# Side-Chain Replacements in a Minibinder Against an ImmA/IrrE Family Metallo-endopeptidase

## The target and its site

The target is an ImmA/IrrE family metallo-endopeptidase from *Thomasclavelia ramosa*, possibly one domain of the full protein. Enzymes of this family typically carry a zinc-binding HExxH motif, seen here as His62 to His66.

Target sequence: MEVDELLKMNFEDFCRFNNIIISFDDILPTKIKGMCVHNDEYYEIILNSKQAINIQKEALLHELVHVLKDHFSHDCKLTPEECDKEVDKIIDKFKFEIASCFDLSMF

The binder is a 75-residue minibinder that sits across three neighbouring parts of the target. The first is a loop running from Ile27 to Ile32, rich in nonpolar residues. The second is a strand from Gly34 to Asn39, in which Met35, Cys36 and Val37 offer a nonpolar strip. The third runs from His71 through the start of the helix at Pro80, where His66, Phe72 and Cys83 lie near the acidic residues Glu81 and Asp84. Asp25 and Glu44 add negative charge at the edge.

Starting binder sequence: MSKESFKKLLRIFAAAGGDNRLFAYDFIIILKEEKEKAKGKLKEKLEEIIEIAKDASKGKPHTPEQIELILEVAQ

Backbone model:
């Protein structure tokens, strides 16, 4: 699945189908916009709720791209820094679309 | 960071192991900030957990002893 296809989907259905749980934390350091952990069959994406809404949406997409690119796979040869650079490059192409995606108020 | 949120992240980290290189990489930032606030024995334990997180960011699994240390701090 490509990022442009992801941005057109019903986001709640995407999360349910892919076993993605989204949570919010208002105490994360300012440097951390979001985090993702893979536990067995599930991904938990933790968003920094102190950030502006558009920053939270961008962080959400950032973590989702890690999932889409299999950066959690044992076969992934990239370092965490290289993974982040790949994601940032991809996201930059969609920076103007992000604001109209992901209704975070539903969570 | 609140103690409860930090403890939640420690429990997540303990369960994640080396399979969560990305989480461990980001968690190092949080661990370093909490270490600077800490004193005495807690600071020493957080220094050890930072080294565990550096190894985990490179894909190294936690040992049972490392999991026990992380969970002890998460109590």
């Amino acid at each position: 699945m490509e990022v442009d296809e992801l941005l057109k989907m019903n986001f709640e259905d995407f999360c349910r189908f892919n076993n993605i749980i989204i949570s919010f934390d208002d105490i994360l350091p300012t440097k951390i916009k979001g985090m993702c952990v893979h536990n067995d069959e599930y991904y938990e994406i933790i968003l920094n709720s102190k950030q502006a809404i558009n920053i939270q949406k961008e962080a959400l997409l950032h973590e989702l791209v890690h999932v889409l690119k299999d950066h959690f796979s044992h076969d992934c040869k990239l370092t965490p820094e290289e993974c982040d650079k790949e994601v940032d490059k991809i996201i930059d192409k969609f920076k103007f679309e992000i604001a109209s995606c992901f209704d975070l108020s539903m969570f | 960071m609140s103690k409860e949120s930090f403890k939640k992240l420690l429990r997540i980290f303990a369960a994640a192991g080396g399979d969560n290189r990305l989480f461990a990489y980001d968690f190092i930032i949080i661990l370093k900030e909490e270490k600077e606030k800490a004193k005495g024995k807690l600071k020493e334990k957080l220094e050890e957990i930072i080294e565990i997180a550096k190894d985990a960011s490179k894909g190294k699994p936690h040992t049972p002893e490392q999991i026990e240390l992380i969970l002890e701090v998460a109590q």

In the starting design, the binder's Met1, Ser5 and Lys8 face target residues Ile27, Asp25 and Glu44. Its second helix supplies most of the rest: Leu22 and Phe23 contact the nonpolar surface, while Ile29 and Ile30 reach the loop around Pro29 and Ile32. The structures are modelled and each gain, loss or tie is likewise computed; nothing here is measured. Each variant is compared with the baseline, the best design up to that point.

## The variants

### p.Phe27Asp/p.Ile29Ala

Both positions lie on the binder's second helix. Phe27 has only a slight contact with target Met35, and Ile29 rests against target Ile32. The variant comes out far behind in the prediction, so the starting design remains the baseline. Neither Asp27 nor Ala29 keeps a lasting contact, and the whole binder shifts: Ile12 loses Val37 and Asp19 loses His74, while Lys8 forms a salt bridge with Asp25. A likely reason is the loss of nonpolar surface, though the pair cannot be separated.

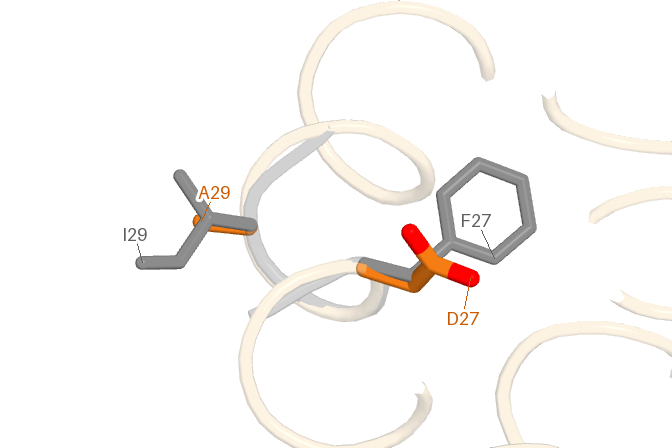
Close-up of p.Phe27Asp/p.Ile29Ala, with old side chains gray, new ones orange and the target's residues blue in this and later close-ups; the old binder is laid onto the new pose, and no target residue is close enough to be drawn. These views use one predicted model apiece and draw its polar contacts as dashes; the description keeps to bonds found in a majority of the models.

### p.Ser5Ala/p.Leu22Phe

Ser5, on the first helix, hydrogen-bonds to target Asp25 and touches Ile27. Leu22, on the second, nestles among His66, His71, Phe72, Pro80 and Cys83. In the prediction this variant comes out behind, and the baseline stands. Ala5 still touches Ile27 but cannot hydrogen-bond to Asp25 through its side chain, which may contribute. Phe22 reaches the same five residues as Leu22, while Asp19 loses His74 and Asp26 loses Met35. The two replacements' shares remain unresolved.

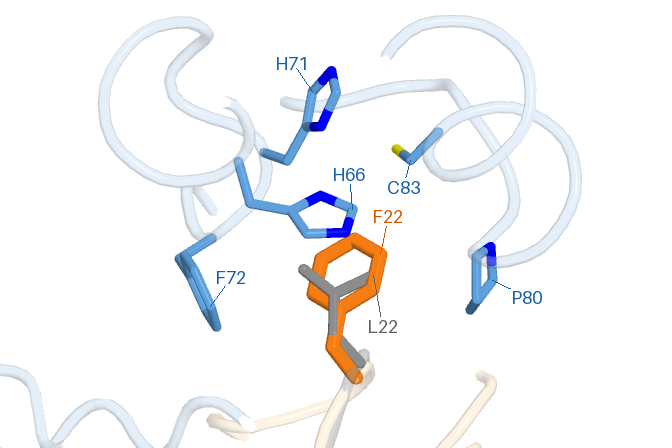
Close-up of p.Leu22Phe, with target residues His66, His71, Phe72, Pro80 and Cys83.

### p.Glu33Arg

Glu33 sits further along the second helix, against target Pro29. Its replacement by arginine reverses the charge. The prediction puts the variant level with the baseline, which is kept. Arg33 still lies against Pro29 and adds a hydrogen bond to the backbone of target Ile27. That extra bond brings no predicted gain, so this edge position seems tolerant of either charge.

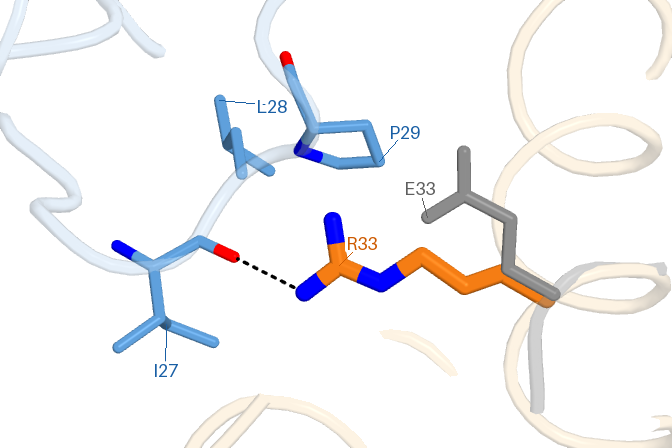
Close-up of p.Glu33Arg, with target residues Ile27, Leu28 and Pro29.

### p.Ser5Asp/p.Asp26Asn/p.Phe27Ala

Here Ser5 again gives up its hydroxyl, which bonds to Asp25. Asp26 contacts Met35 but lies close to the like-charged Glu63 and Asp84, and Phe27 grazes Met35. The variant comes out far behind, and the baseline is unchanged. The model finds no settled placement for the binder, so no new contacts can be read with confidence. An aspartate at position 5 would bring negative charge towards Asp25, a plausible source of repulsion, but three replacements share the outcome.

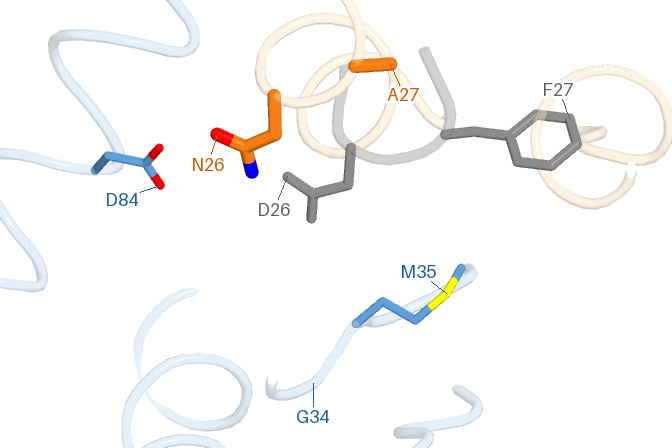
Close-up of p.Asp26Asn and p.Phe27Ala, with target residues Gly34, Met35 and Asp84.

### p.Leu22Phe

This replacement now stands alone, at the position where leucine touches His66, His71, Phe72, Pro80 and Cys83. By itself it comes out behind in the prediction, and Leu22 stays in the baseline. Phe22 again touches all five residues. Elsewhere, Lys8 gains a salt bridge with Asp25 and Glu33 one with Lys31, while Asp19 loses His74 and Asp26 loses Met35. The larger aromatic ring may fit this pocket less comfortably, although its own contacts do not show it.

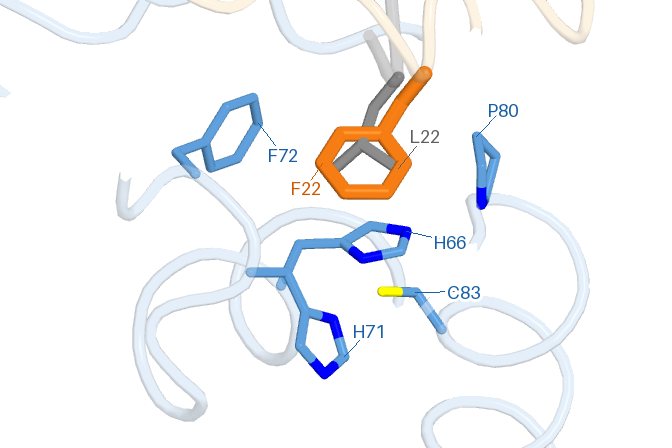
Close-up of p.Leu22Phe as a single replacement, with target residues His66, His71, Phe72, Pro80 and Cys83.

### p.Tyr25Gln

Tyr25 lies on the second helix against target Pro80, close to the acidic start of the target's helix. Glutamine is smaller, with no ring, but has a polar amide. This variant comes out ahead in the prediction and becomes the new baseline. Gln25 keeps the contact with Pro80 and adds a hydrogen bond to Glu81, a likely reason for the gain. It outweighs two losses: the bond from Arg21 to the backbone of His71, and the contact between Leu22 and Cys83.

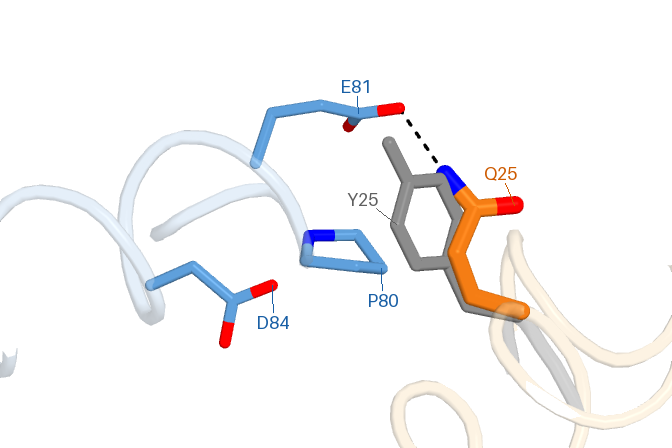
Close-up of p.Tyr25Gln, with target residues Pro80, Glu81 and Asp84.

### p.Phe6Ile/p.Ile12Leu

Both positions are on the first helix. Phe6 has no lasting contact with the target, whereas Ile12 rests on Val37. Ahead again in the prediction, the variant carries both replacements into the baseline. Ile6 still touches nothing on the target, and Leu12 still rests on Val37. The contacts therefore leave the gain unexplained, and it cannot be assigned to either residue.

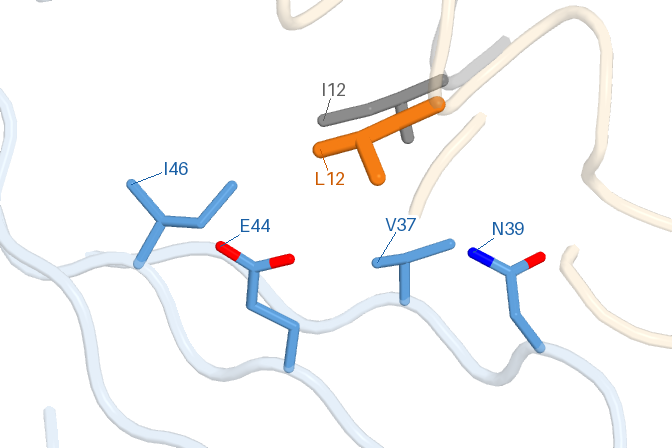
Close-up of p.Ile12Leu, with target residues Val37, Asn39, Glu44 and Ile46.

### p.Asp19Asn/p.Ile29Phe

In the current baseline, loop residue Asp19 hydrogen-bonds to target His38 and touches His74, while Ile29 contacts Lys31 and Ile32. The combined variant comes out neither ahead nor behind, and the baseline is retained. Asn19 keeps its partners and adds a hydrogen bond to the backbone of Phe72. Phe29 keeps its partners too and also reaches target Pro29. The added contacts bring no net predicted benefit, and the pair could hide opposing effects.

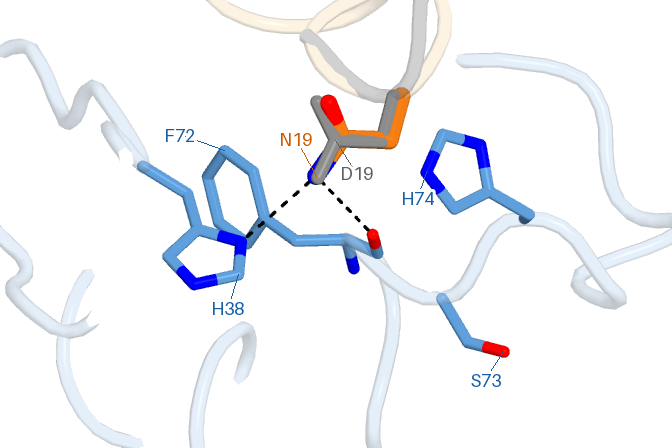
Close-up of p.Asp19Asn, with target residues His38, Phe72, Ser73 and His74.

### p.Met1Phe/p.Ala15Met/p.Ser57Asn

Met1 contacts target Ile27 and Leu28 from the binder's N-terminus. Ala15 comes only lightly near Asn39, and Ser57, on the third helix, lightly near Pro80. The variant comes out behind, leaving the baseline as it was. Phe1 has no lasting contact, while Met15 and Asn57 do no more than the residues they replace. Gln25 trades its contact with Pro80 for a hydrogen bond to Asp84, and Asp19 loses His74. The lost nonpolar contact at the N-terminus is one possible reason, but the three replacements are not isolated.

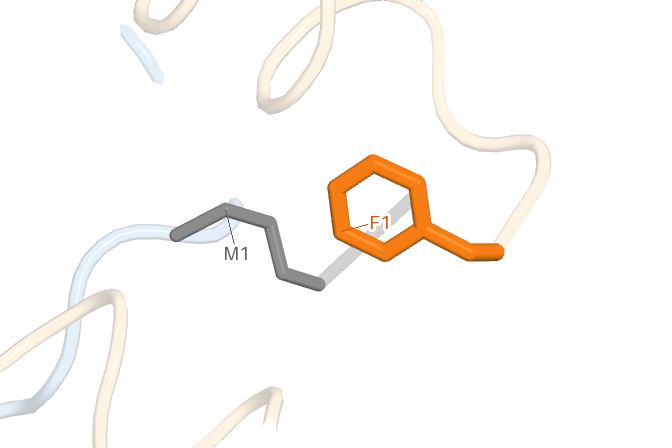
Close-up of p.Met1Phe, with the old binder laid onto the new pose and no target residue close enough to be drawn.

### p.Ile29Trp

Ile29 touches Lys31 and Ile32 on the target's loop. Tryptophan is also largely nonpolar, but much bulkier. Alone, this replacement comes out behind in the prediction, and isoleucine is kept. Trp29 still touches Lys31 but no longer Ile32, and the binder's Phe23 loses its contact with Cys36. The extra bulk probably suits this spot poorly.

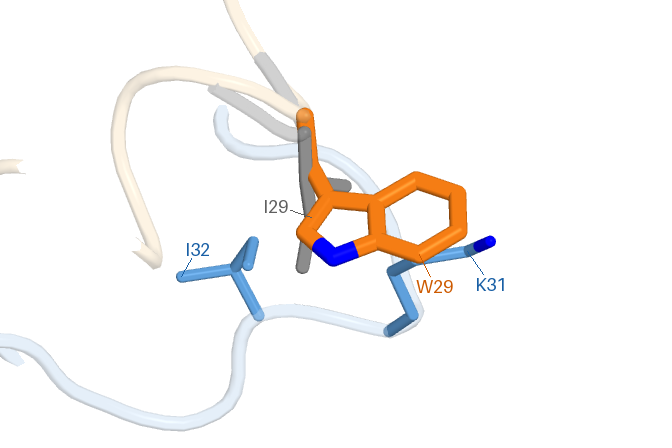
Close-up of p.Ile29Trp, with target residues Lys31 and Ile32.

### p.Lys8Glu/p.Ala15His/p.Asp19Phe

Lys8 forms a salt bridge with target Glu44, Ala15 only grazes Asn39, and Asp19 has its hydrogen bond to His38 and contact with His74. The three replacements together come out far behind, so none is carried forward. The binder shifts, and Glu8 ends up beside Asp25, another negative charge. His15 and Phe19 hold no lasting contact, Leu12 leaves Val37, and Asn20 loses its bond to the backbone of His38. Charge reversal at position 8, on an acidic edge, is a reasonable suspect but not a proven one.

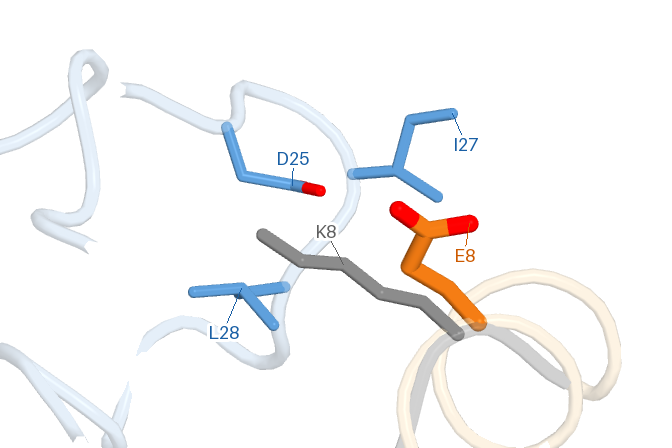
Close-up of p.Lys8Glu, with the old binder laid onto the new pose and target residues Asp25, Ile27 and Leu28.

### p.Phe23Gln

Phe23 lies at the heart of the second helix's contact with the strand, touching Met35, Cys36 and Val37. Glutamine exchanges its ring for a polar amide. This single replacement comes out far behind in the prediction, and Phe23 remains. Gln23 hydrogen-bonds to the backbone of His38 and touches Phe72, but all three former contacts are gone. Leu12 loses Val37 as well, though Phe27 moves onto Met35 and Val37. A polar side chain seems a poor substitute on this nonpolar strip.

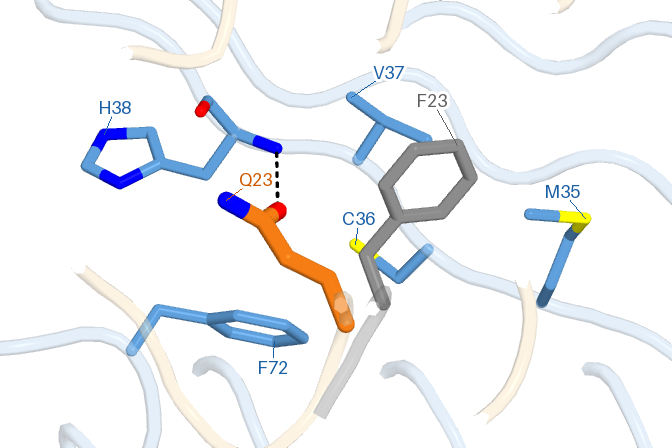
Close-up of p.Phe23Gln, with target residues Met35, Cys36, Val37, His38 and Phe72.

### p.Lys8His/p.Asn20Leu

Lys8 again starts with its salt bridge to Glu44. Asn20, in the loop before the second helix, touches His38 and hydrogen-bonds to its backbone. The prediction places this variant behind, with no change to the baseline. His8 keeps a hydrogen bond to Glu44, but Leu20 has only a faint contact with Val37. Leucine's side chain cannot hydrogen-bond, which may explain part of the loss; the weaker charge of histidine may matter too.

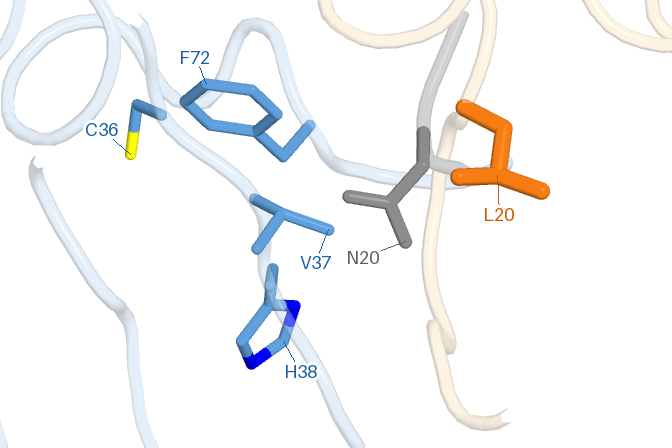
Close-up of p.Asn20Leu, with target residues Cys36, Val37, His38 and Phe72.

### p.Gly18Leu/p.Phe23Met

Gly18, in the loop, comes only slightly near target His74. Phe23 holds Met35, Cys36 and Val37, and methionine would keep the position nonpolar without a ring. Far behind in the prediction, the variant is not adopted. Met23 retains Met35 and Val37 but loses Cys36; Leu18 gains no lasting contact, and Asp19 loses His74. These changes look small beside so large a drop, so the contacts do not fully explain it.

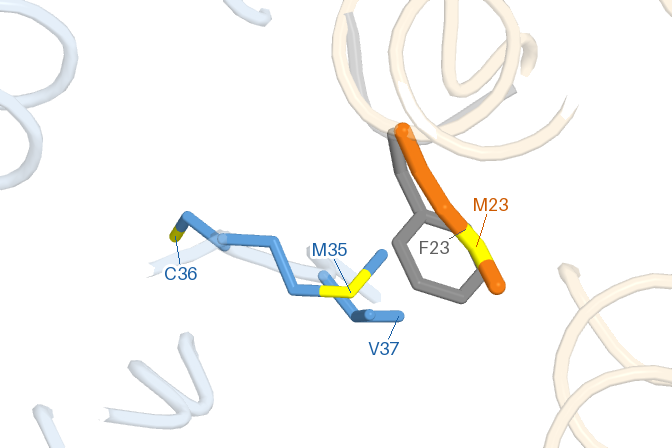
Close-up of p.Phe23Met, with target residues Met35, Cys36 and Val37.

### p.Met1Phe/p.Glu33Asp

Met1 contacts Ile27 and Leu28, and Glu33 rests against Pro29. Aspartate keeps the charge of glutamate on a shorter side chain. Together the replacements come out behind, and the baseline holds. Phe1 again finds no lasting contact, and Asp33 only just meets Pro29. Weakened contact with the target's loop is the likely reason, without a way to divide it between the two.

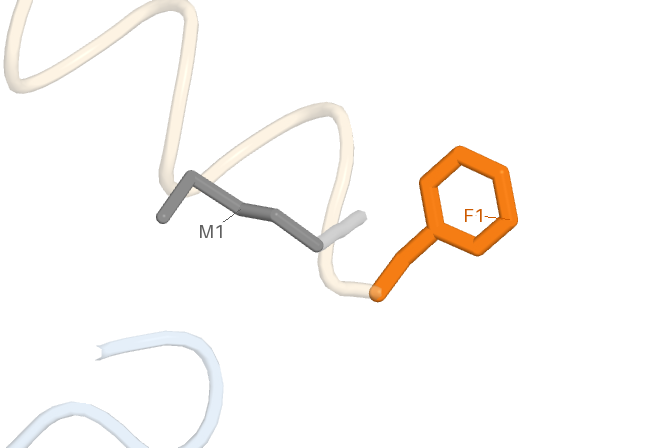
Close-up of p.Met1Phe, with the old binder laid onto the new pose and no target residue close enough to be drawn.

### p.Gln25Tyr

This replacement restores the starting residue at position 25, where the baseline's glutamine touches Pro80. It comes out behind, and Gln25 is kept. Tyr25 contacts both Pro80 and Glu81, Arg21 regains its bond to the backbone of His71, and Leu22 regains Cys83. More contacts thus accompany a poorer prediction. Asp26 now lies near the like-charged Asp84, which may count against the variant.

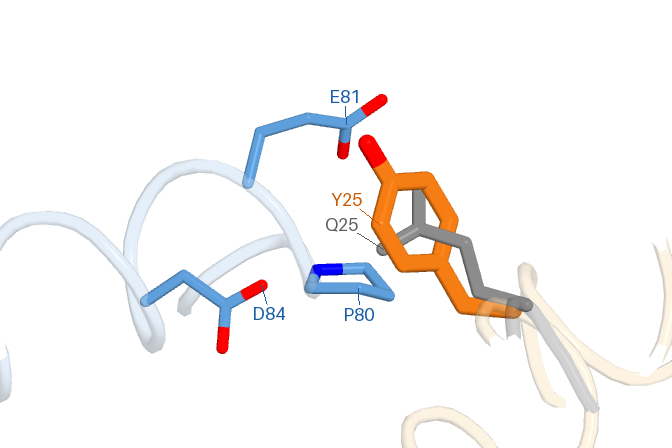
Close-up of p.Gln25Tyr, with target residues Pro80, Glu81 and Asp84.

### p.Asp26Leu

Asp26 touches Met35 while sitting near the like-charged Glu63. Leucine removes that charge and makes the position nonpolar. The variant comes out far behind, and Asp26 stays. The binder shifts, and Leu26 settles on target residues Leu61, Leu68 and Phe94 instead. The nonpolar side chain may favour this other nonpolar patch at the expense of the original arrangement.

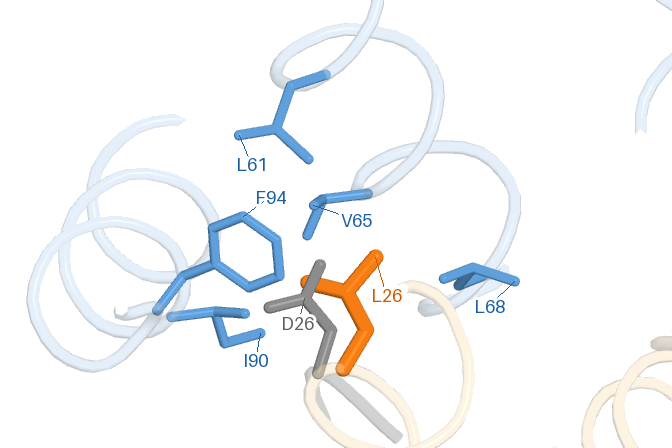
Close-up of p.Asp26Leu, with the old binder laid onto the new pose and target residues Leu61, Val65, Leu68, Ile90 and Phe94.

### p.Asp19Asn/p.Phe27Met/p.Glu36Lys

Asp19 bonds to His38 and touches His74, Phe27 only skims Met35, and Glu36 has no lasting target contact. The variant comes out ahead in the prediction, and all three replacements enter the baseline. Asn19 keeps both partners, touches Phe72 and hydrogen-bonds to its backbone. Met27 still only skims Met35, Lys36 touches nothing, and Leu22 loses Phe72. The added bond at position 19 may help, but it also appears in the earlier, neutral pairing with Phe29, so the gain belongs to the group.

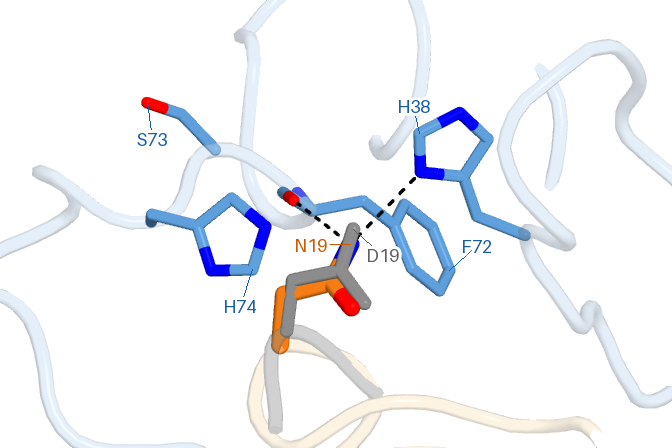
Close-up of p.Asp19Asn, with target residues His38, Phe72, Ser73 and His74.

## The best design

The last variant is the overall best, and it comes out far ahead of the starting design in the prediction. It differs from the start by p.Phe6Ile, p.Ile12Leu, p.Asp19Asn, p.Tyr25Gln, p.Phe27Met and p.Glu36Lys.

Final binder sequence: MSKESIKKLLRLFAAAGGNNRLFAQDMIIILKEEKKKAKGKLKEKLEEIIEIAKDASKGKPHTPEQIELILEVAQ

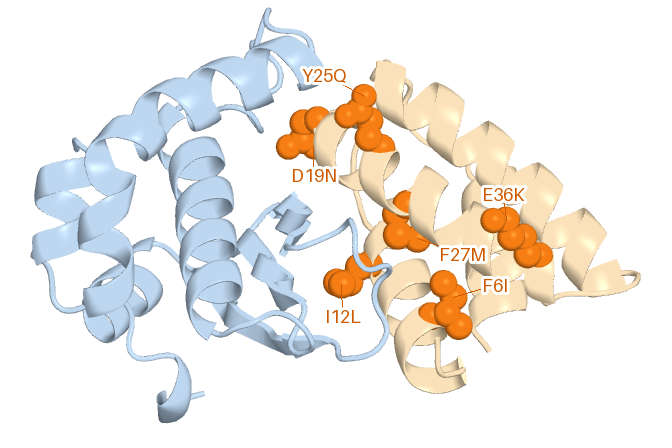
The whole final complex, with the target pale blue, the binder pale orange, and the side chains that differ from the start shown as orange spheres.

## What this target wants from a binder

The predictions favor a nonpolar centre on the binder's second helix. Phe23 suits the strip formed by Met35, Cys36 and Val37: glutamine alone is far behind there, and methionine is too, though only alongside a change at Gly18. Leu22 is preferred to phenylalanine among His66, Pro80 and Cys83. At position 29, isoleucine meets the loop at Pro29, Lys31 and Ile32; tryptophan is worse, while phenylalanine is neutral in company.

Around this centre, the predictions favor polar residues matched to their neighbours. Gln25 beats tyrosine in both directions beside Pro80 and Glu81. Asn20 and Asn19 offer hydrogen bonds near His38 and Phe72, though their replacements were modelled only in combination. Lys8 suits acidic Glu44, and Ser5 suits Asp25; every replacement at these two positions falls behind, but always with others. Asp26 is worth keeping despite its acidic neighbours, since leucine alone is far worse.

The predictions speak against negative charge facing Asp25, polar groups on the nonpolar strip, and oversized rings where leucine or isoleucine already fits. They also show that counting contacts is not enough: Phe22 keeps all of leucine's and still falls behind.